The target is a cytoplasmic protein from Bacillales. Its binding site is almost entirely helical, with hydrophobic side chains interspersed among charged ones.

Target sequence: MNSYDDKVRNRVKRMEGQLRGILKMMDEGKDCKDVITQLSAVRSGVDRSIGLIVSQNLIECIQNANGDEEALNESVQEAVNLFVKSR

The starting design is a 65-residue minibinder that meets this site with two helices: MSKEERALKLLMELKKKFNSVVDKLTGKFVYGDESLTEEEVKELIKNLADSHEETAERLEEILNE

Folding the sequences together gives this model.
Amino acid sequence: MNSYDDKVRNRVKRMEGQLRGILKMMDEGKDCKDVITQLSAVRSGVDRSIGLIVSQNLIECIQNANGDEEALNESVQEAVNLFVKSR
Amino acid sequence: MSKEERALKLLMELKKKFNSVVDKLTGKFVYGDESLTEEEVKELIKNLADSHEETAERLEEILNE
């Protein structure tokens, strides 16, 4: 099983590069509205990284439930709670 | 605390820092708040990038436990 933390770590590194690219554009005199637009796009990446962790947790819970409906319902509720806490 | 929970807490902390920076920059660039200089804006973005670098390092440490 691939670790979802590898995918998350790689996304965070990409977001770092995007932020340093924004700094370079400011040094080049880019429009300030462009900066806010690009920051908003990078921020969406943080939310997707959180979603990767929540989704992988949910997949593992489903696999471990082995068709047990009550265990599945509890696992789904836990994943929803993690997502709500991460907002 | 599980690896997943620790990773999630790191990302929630990063998200809070990100939101704080976006709020400050919105005040300056959209609403004309002059309390931040352009150099202070660059420093905020640099610190946010540094926080992402540190978070990636900590996520890698968690993966290697």

All structures and outcomes are computed, not measured, with changes in binding reflecting how a prediction model rates each interface. Each mutant is built on and compared with the working design, the best sequence up to that point.

## Mutant 1: Asn19Glu

Asn19Glu, in the binder's first helix, scores far below the starting design. Asn19 hydrogen-bonds to the target's Arg43, whereas the glutamate hardly reaches it and forms no salt bridge despite the opposite charge. Packing also shifts elsewhere, so the lost hydrogen bond may not be the cause. Asn19 stays.

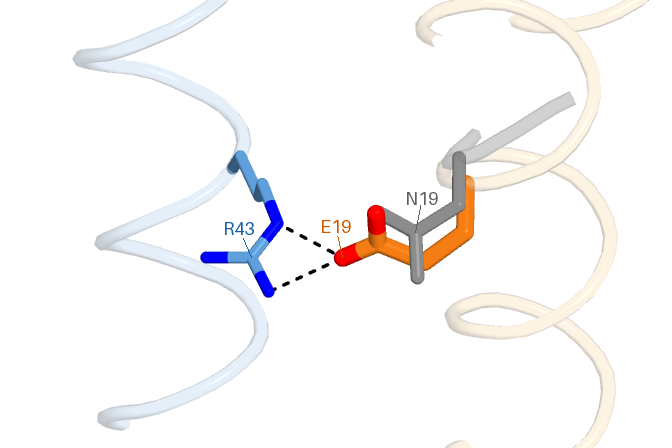
Asn19Glu beside the target's Arg43, with the old side chain in gray, the new one in orange and the target in blue. Each close-up shows one of several predicted models, with close polar atoms joined by dashes; the discussion ignores those that don't recur across predictions.

## Mutant 2: Phe29Ala

With Phe29Ala, the modelled interaction is essentially unchanged. The phenylalanine, on the first helix, rests against the target's Cys32 and Ile36, and alanine keeps only the Cys32 contact. The ring therefore seems dispensable, but removing it brings no advantage and the swap is not kept.

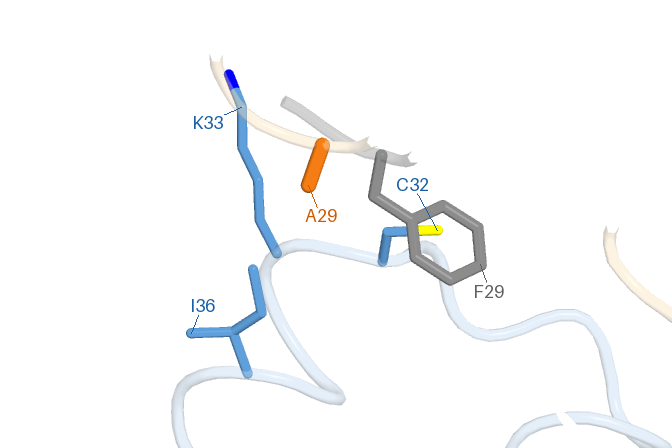
Phe29Ala with the target's Cys32, Lys33 and Ile36.

## Mutant 3: Ala49Asn

Ala49Asn, in the second helix, makes the modelled interaction much weaker. Alanine's methyl group sits against the target's Leu19 and Arg20, and with asparagine the binder can no longer be placed reliably. A larger, polar side chain probably fits poorly in this space, and Ala49 is retained.

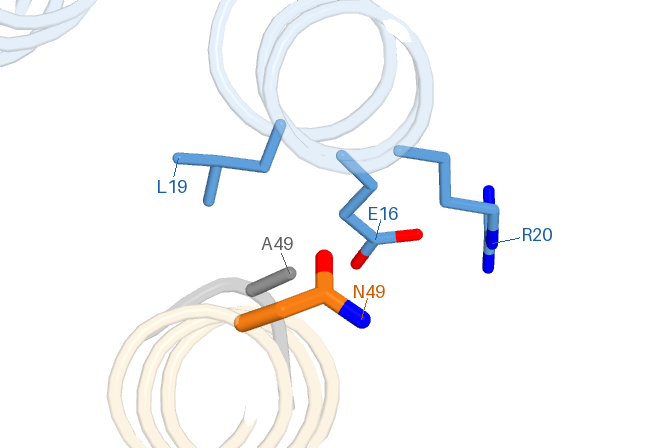
Ala49Asn near the target's Glu16, Leu19 and Arg20.

## Mutant 4: Leu63Ser

The Leu63Ser mutant scores about level with the working design. Near the end of the second helix, leucine lies against the target's Asp5, which serine only grazes. The binder's Glu60 also trades its salt bridge with the target's Arg9 for simple packing. A hydrophobic side chain appears to add little beside an aspartate, and the working design stands.

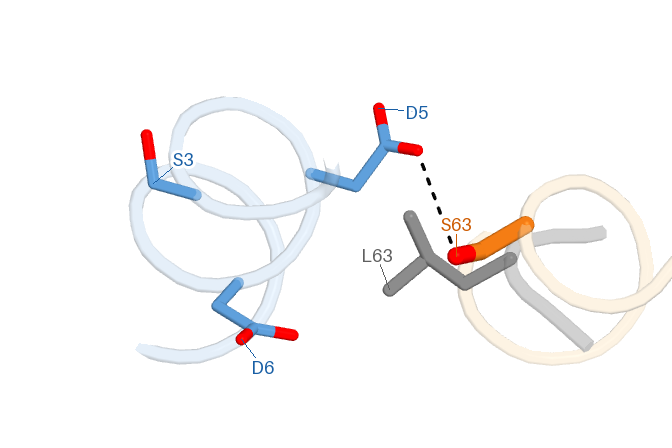
Leu63Ser with the target's Ser3, Asp5 and Asp6.

## Mutant 5: Glu53Thr

The modelled interaction weakens sharply with Glu53Thr. On the second helix, Glu53 forms a salt bridge with the target's Arg20 and lies against the target's Glu16 despite their shared charge. The mutant yields no trustworthy complex, but a short, branched threonine may reach the target less well and support the helix poorly. The swap is dropped.

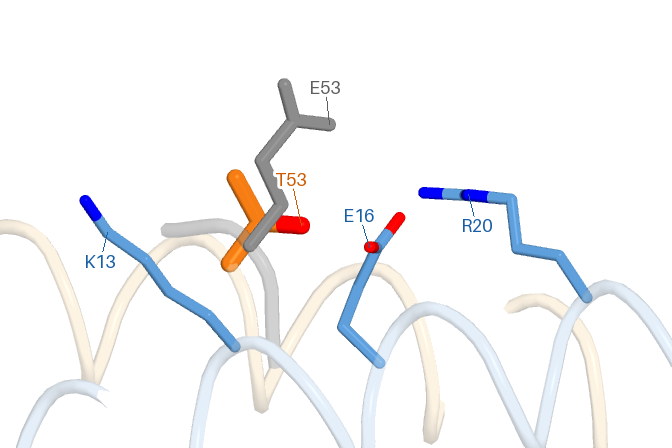
Glu53Thr beside the target's Lys13, Glu16 and Arg20.

## Mutant 6: Glu38Pro and Asp50Ser

Together, Glu38Pro and Asp50Ser score far below the working design. In the second helix, Glu38 only brushes the target's Met26, while Asp50 makes a salt bridge with the target's Arg20. The mutant's placement is uncertain. Serine lacks the charge for that bridge and proline may disturb the helix, so either could be responsible. Neither is kept.

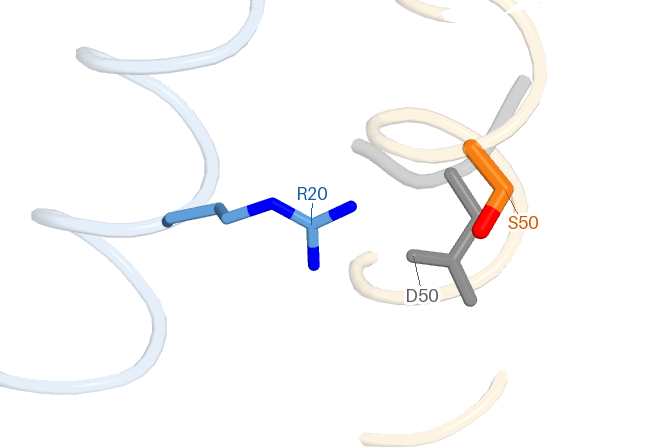
Asp50Ser and the target's Arg20.

## Mutant 7: Asp50Trp and Leu59Trp

Pairing Asp50Trp with Leu59Trp leaves the modelled interaction much weaker. These second-helix swaps remove the charge that pairs with the target's Arg20 and put a bulky ring where leucine meets the target's Arg9. No dependable structure emerges to distinguish lost charge from crowding, and both are discarded.

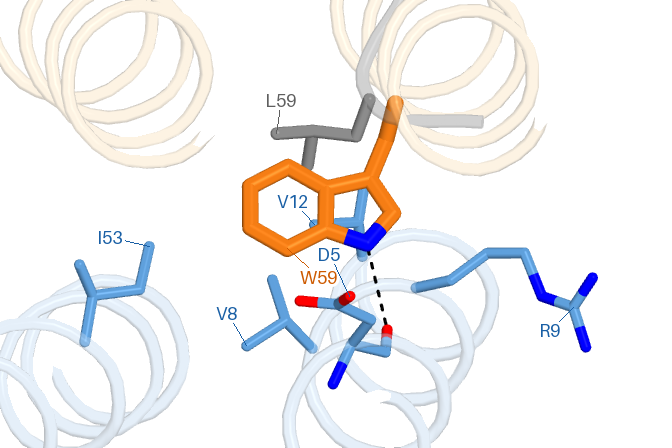
Leu59Trp among the target's Asp5, Val8, Arg9, Val12 and Ile53.

## Mutant 8: Glu4Pro

Glu4Pro scores above the working design. The binder's Glu4 sits close to the like-charged Glu60 of the target, whereas proline nestles against the target's Tyr4 and Asn57. Relief of repulsion plausibly helps, and proline is usually tolerated in a helix's first turn.

Nearby, the target's Lys85 gains a salt bridge with the binder's Glu5 and packing from its Leu8, although the binder's Lys15 loses a hydrogen bond to the target backbone at Ser86. Pro4 is carried forward.

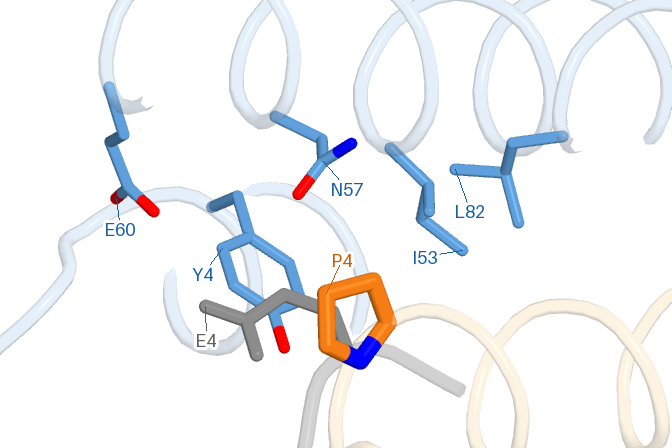
Glu4Pro with the target's Tyr4, Asn57 and Glu60.

## Mutant 9: Lys3Leu and Asp50Pro

Lys3Leu with Asp50Pro scores far below the new working design. The binder's Lys3 has only marginal contact with the target's Tyr4, but its Asp50 pairs with the target's Arg20. Proline removes that charge and may kink the second helix, making it the likelier culprit, though the swaps are not separated. The mutant has no reliable placement and is set aside.

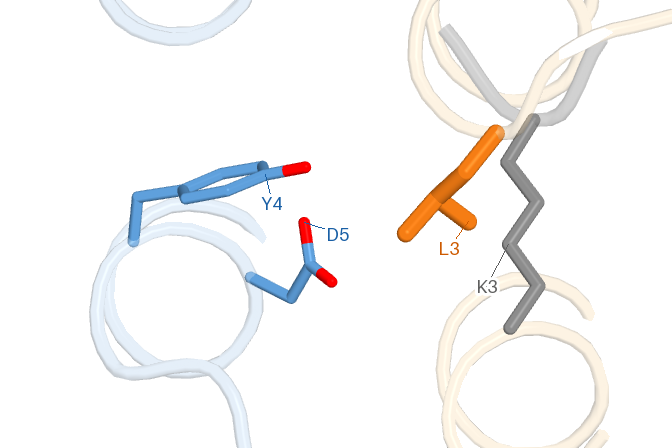
Lys3Leu near the target's Tyr4 and Asp5.

## Mutant 10: Leu11Tyr and His52Lys

The modelled interaction gets much weaker when Leu11Tyr is combined with His52Lys. From the first helix, Leu11 contacts the target's Val8, Ser49, Ile50 and Ile53; from the second, His52 covers the target's Val12, Met15, Glu16 and Leu19. These largely hydrophobic patches may suit neither a bigger ring nor a charged lysine, but the predicted complex is too uncertain to tell. Both original residues stay.

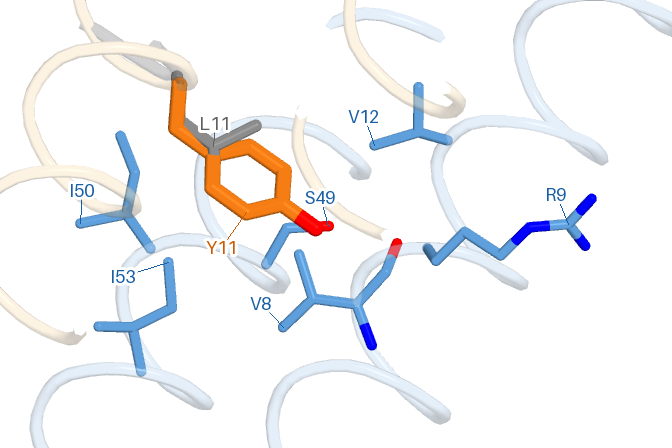
Leu11Tyr, overlaid on the working design's pose, with the target's Val8, Ser49, Ile50 and Ile53.

## Mutant 11: Leu48Trp and Leu59Glu

Leu48Trp plus Leu59Glu scores far below the working design. On the second helix, Leu48 meets the target's Leu19, and Leu59 meets the target's Val8 and Arg9. Tryptophan may be too large, and glutamate gives up hydrophobic surface even though an arginine is close by. The mutant finds no convincing position on the target and is not kept.

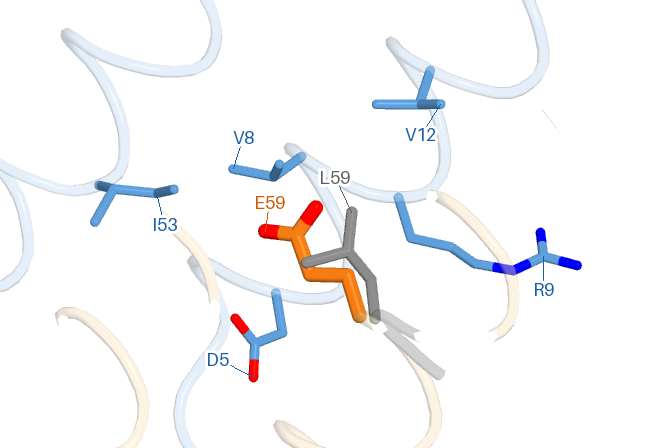
Leu59Glu, overlaid on the working design's pose, with the target's Asp5, Val8, Arg9 and Val12.

## Mutant 12: Glu53Lys and Leu63Glu

With Glu53Lys and Leu63Glu, the modelled interaction gets stronger. Lys53 gives up the salt bridge to the target's Arg20 but still lies against the target's Glu16, now without repulsion. Glu63 keeps the contact with the target's Asp5, hydrogen-bonds to the target backbone at Asp6, and takes over from the binder's Glu60 as salt-bridge partner of the target's Arg9.

Better charge matching is a reasonable explanation, although neither swap can be credited alone. Both enter the working design.

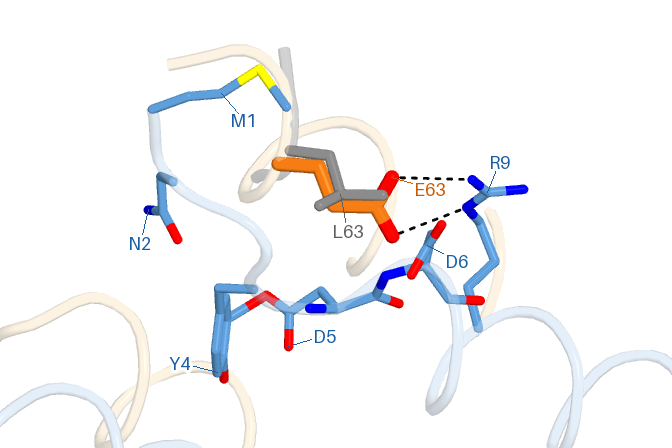
Leu63Glu with the target's Asp5, Asp6 and Arg9.

## Mutant 13: Pro4Leu and Ala49Gln

The combination of Pro4Leu and Ala49Gln scores far below the working design. Both side chains keep their neighbors and add more: Leu4 reaches the target's Gln56 and Glu60, and Gln49 the target's Glu16. However, the binder's Glu5 loses its salt bridge with the target's Lys85 and sits near the target's like-charged Glu78. Extra bulk at binder position 49 may be costly, as Ala49Asn suggests. Neither swap is adopted.

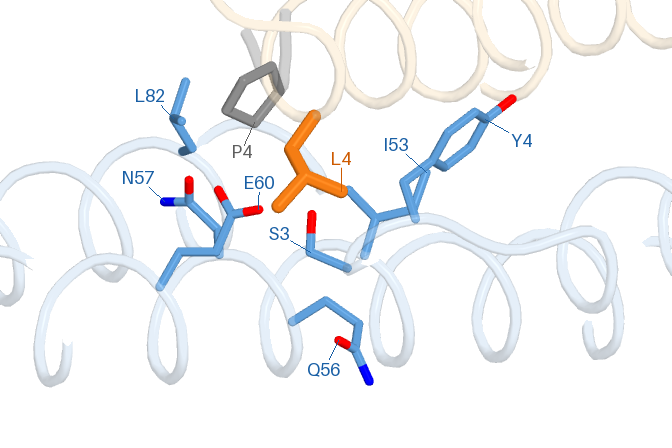
Pro4Leu among the target's Tyr4, Gln56, Asn57 and Glu60.

## Mutant 14: Ala49Glu and Glu63Lys

Ala49Glu and Glu63Lys together weaken the modelled interaction greatly. Glu49 gains a salt bridge with the target's Arg20, but loses touch with its Leu19 and approaches its Glu16. Lys63 pairs with the target's Asp6 but faces the positive Arg9. Each new attraction thus comes with a repulsion that may outweigh it, and the working design is unchanged.

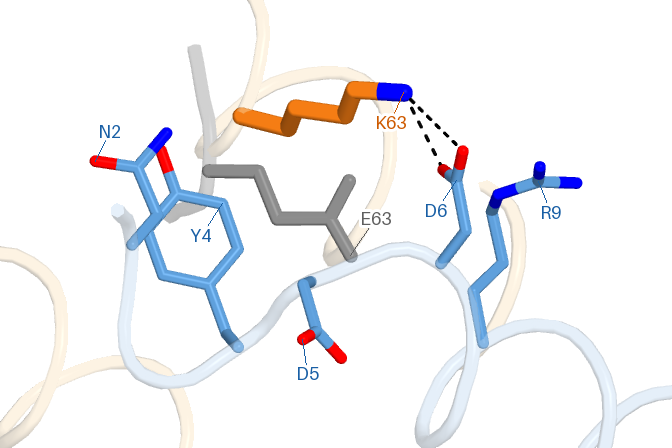
Glu63Lys beside the target's Asp5, Asp6 and Arg9.

## Mutant 15: Leu11Trp

Leu11Trp scores far below the working design. Leucine fits against the target's Ser49, Ile50 and Ile53, while the tryptophan mutant cannot be positioned with confidence. This suggests limited room for an aromatic ring, consistent with the mutant containing Leu11Tyr. Leu11 remains.

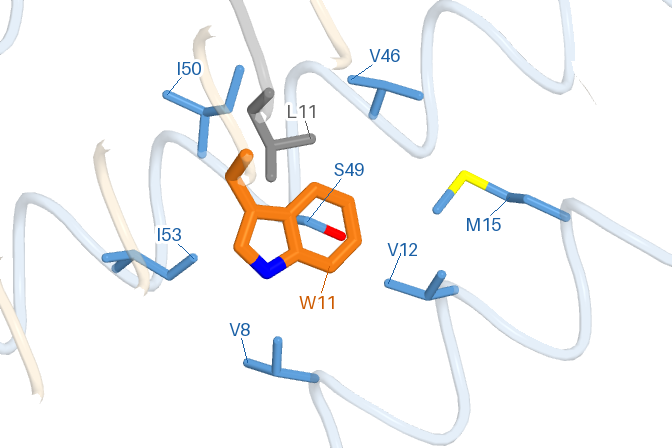
Leu11Trp with the target's Val8, Val46, Ser49, Ile50 and Ile53.

## Mutant 16: Phe18Thr and Ile45Val

Phe18Thr with Ile45Val makes the modelled interaction stronger. On the first helix, Phe18 contacts the target's Leu19, Leu39, Val42, Arg43 and Val46, of which threonine keeps only Arg43. On the second, Ile45 merely skims the patch around the target's Leu23, whereas valine settles against that leucine.

Elsewhere, the binder's Met12 and Lys15 gain contact with the target's Ile50, and the binder's Val22 with the target's Leu39. Some other packing is lost, as is the hydrogen bond from the binder's Asn19 to the target's Arg43. Smaller side chains may let the helices seat differently, but the contacts do not clearly explain the gain. Both swaps are kept, with their separate effects unknown.

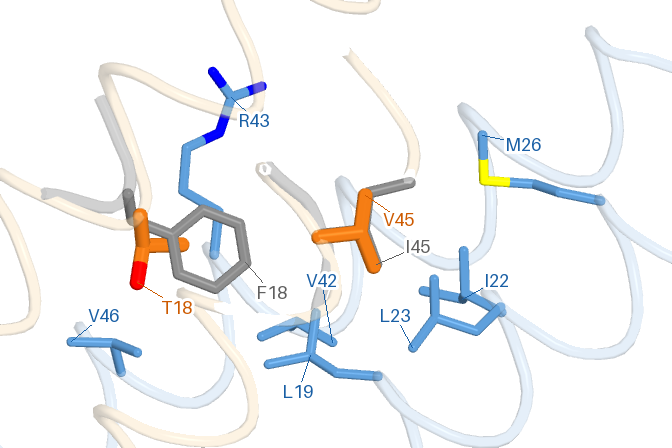
Phe18Thr and Ile45Val with the target's Leu19, Leu23, Val42, Arg43 and Val46.

## The final design

The best design overall carries Glu4Pro, Phe18Thr, Ile45Val, Glu53Lys and Leu63Glu. It scores far above the starting design, and its interface is predicted with confidence.

Final sequence: MSKPERALKLLMELKKKTNSVVDKLTGKFVYGDESLTEEEVKELVKNLADSHKETAERLEEIENE

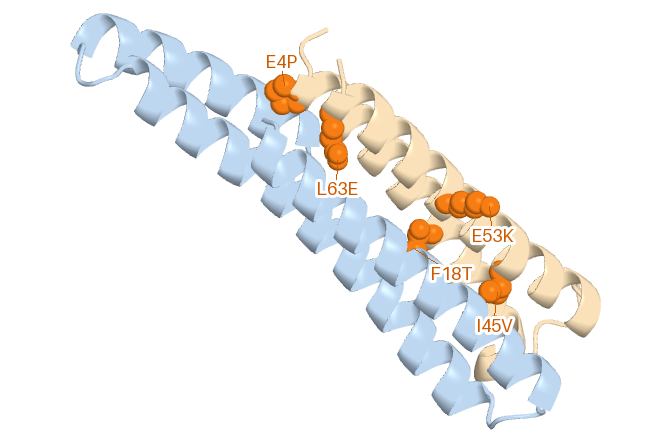
The final complex, with the target in pale blue, the binder in pale orange and side chains that differ from the start as orange spheres.

## What the target wants from a binder

The predictions favor a hydrophobic center built from moderately sized side chains. The binder's Leu8, Leu11 and Met12 gather around the target's Ile50, while its Leu48, Ala49 and His52 cover the target's Leu19 and its Leu59 meets the target's Val8 and Arg9. Binder position 49 appears to need a very small residue, and the smaller Thr18 and Val45 are preferred as a pair.

Around this center, the predictions favor matched charges. The binder's Glu5, Lys15, Lys42, Asp50 and Glu63 pair with the target's Lys85, Asp47, Asp27, Arg20 and Arg9, respectively. Near the target's Glu60, binder position 4 does better with proline than glutamate. Near the target's Glu16, lysine at binder position 53 is favored in combination with Glu63.

The predictions argue against glutamate at binder position 19, threonine at 53, large rings at 11 and larger polar residues at 49. Every mutant that replaces the binder's Asp50 or Leu59 also scores far lower, though always alongside another swap, so both are best left in place.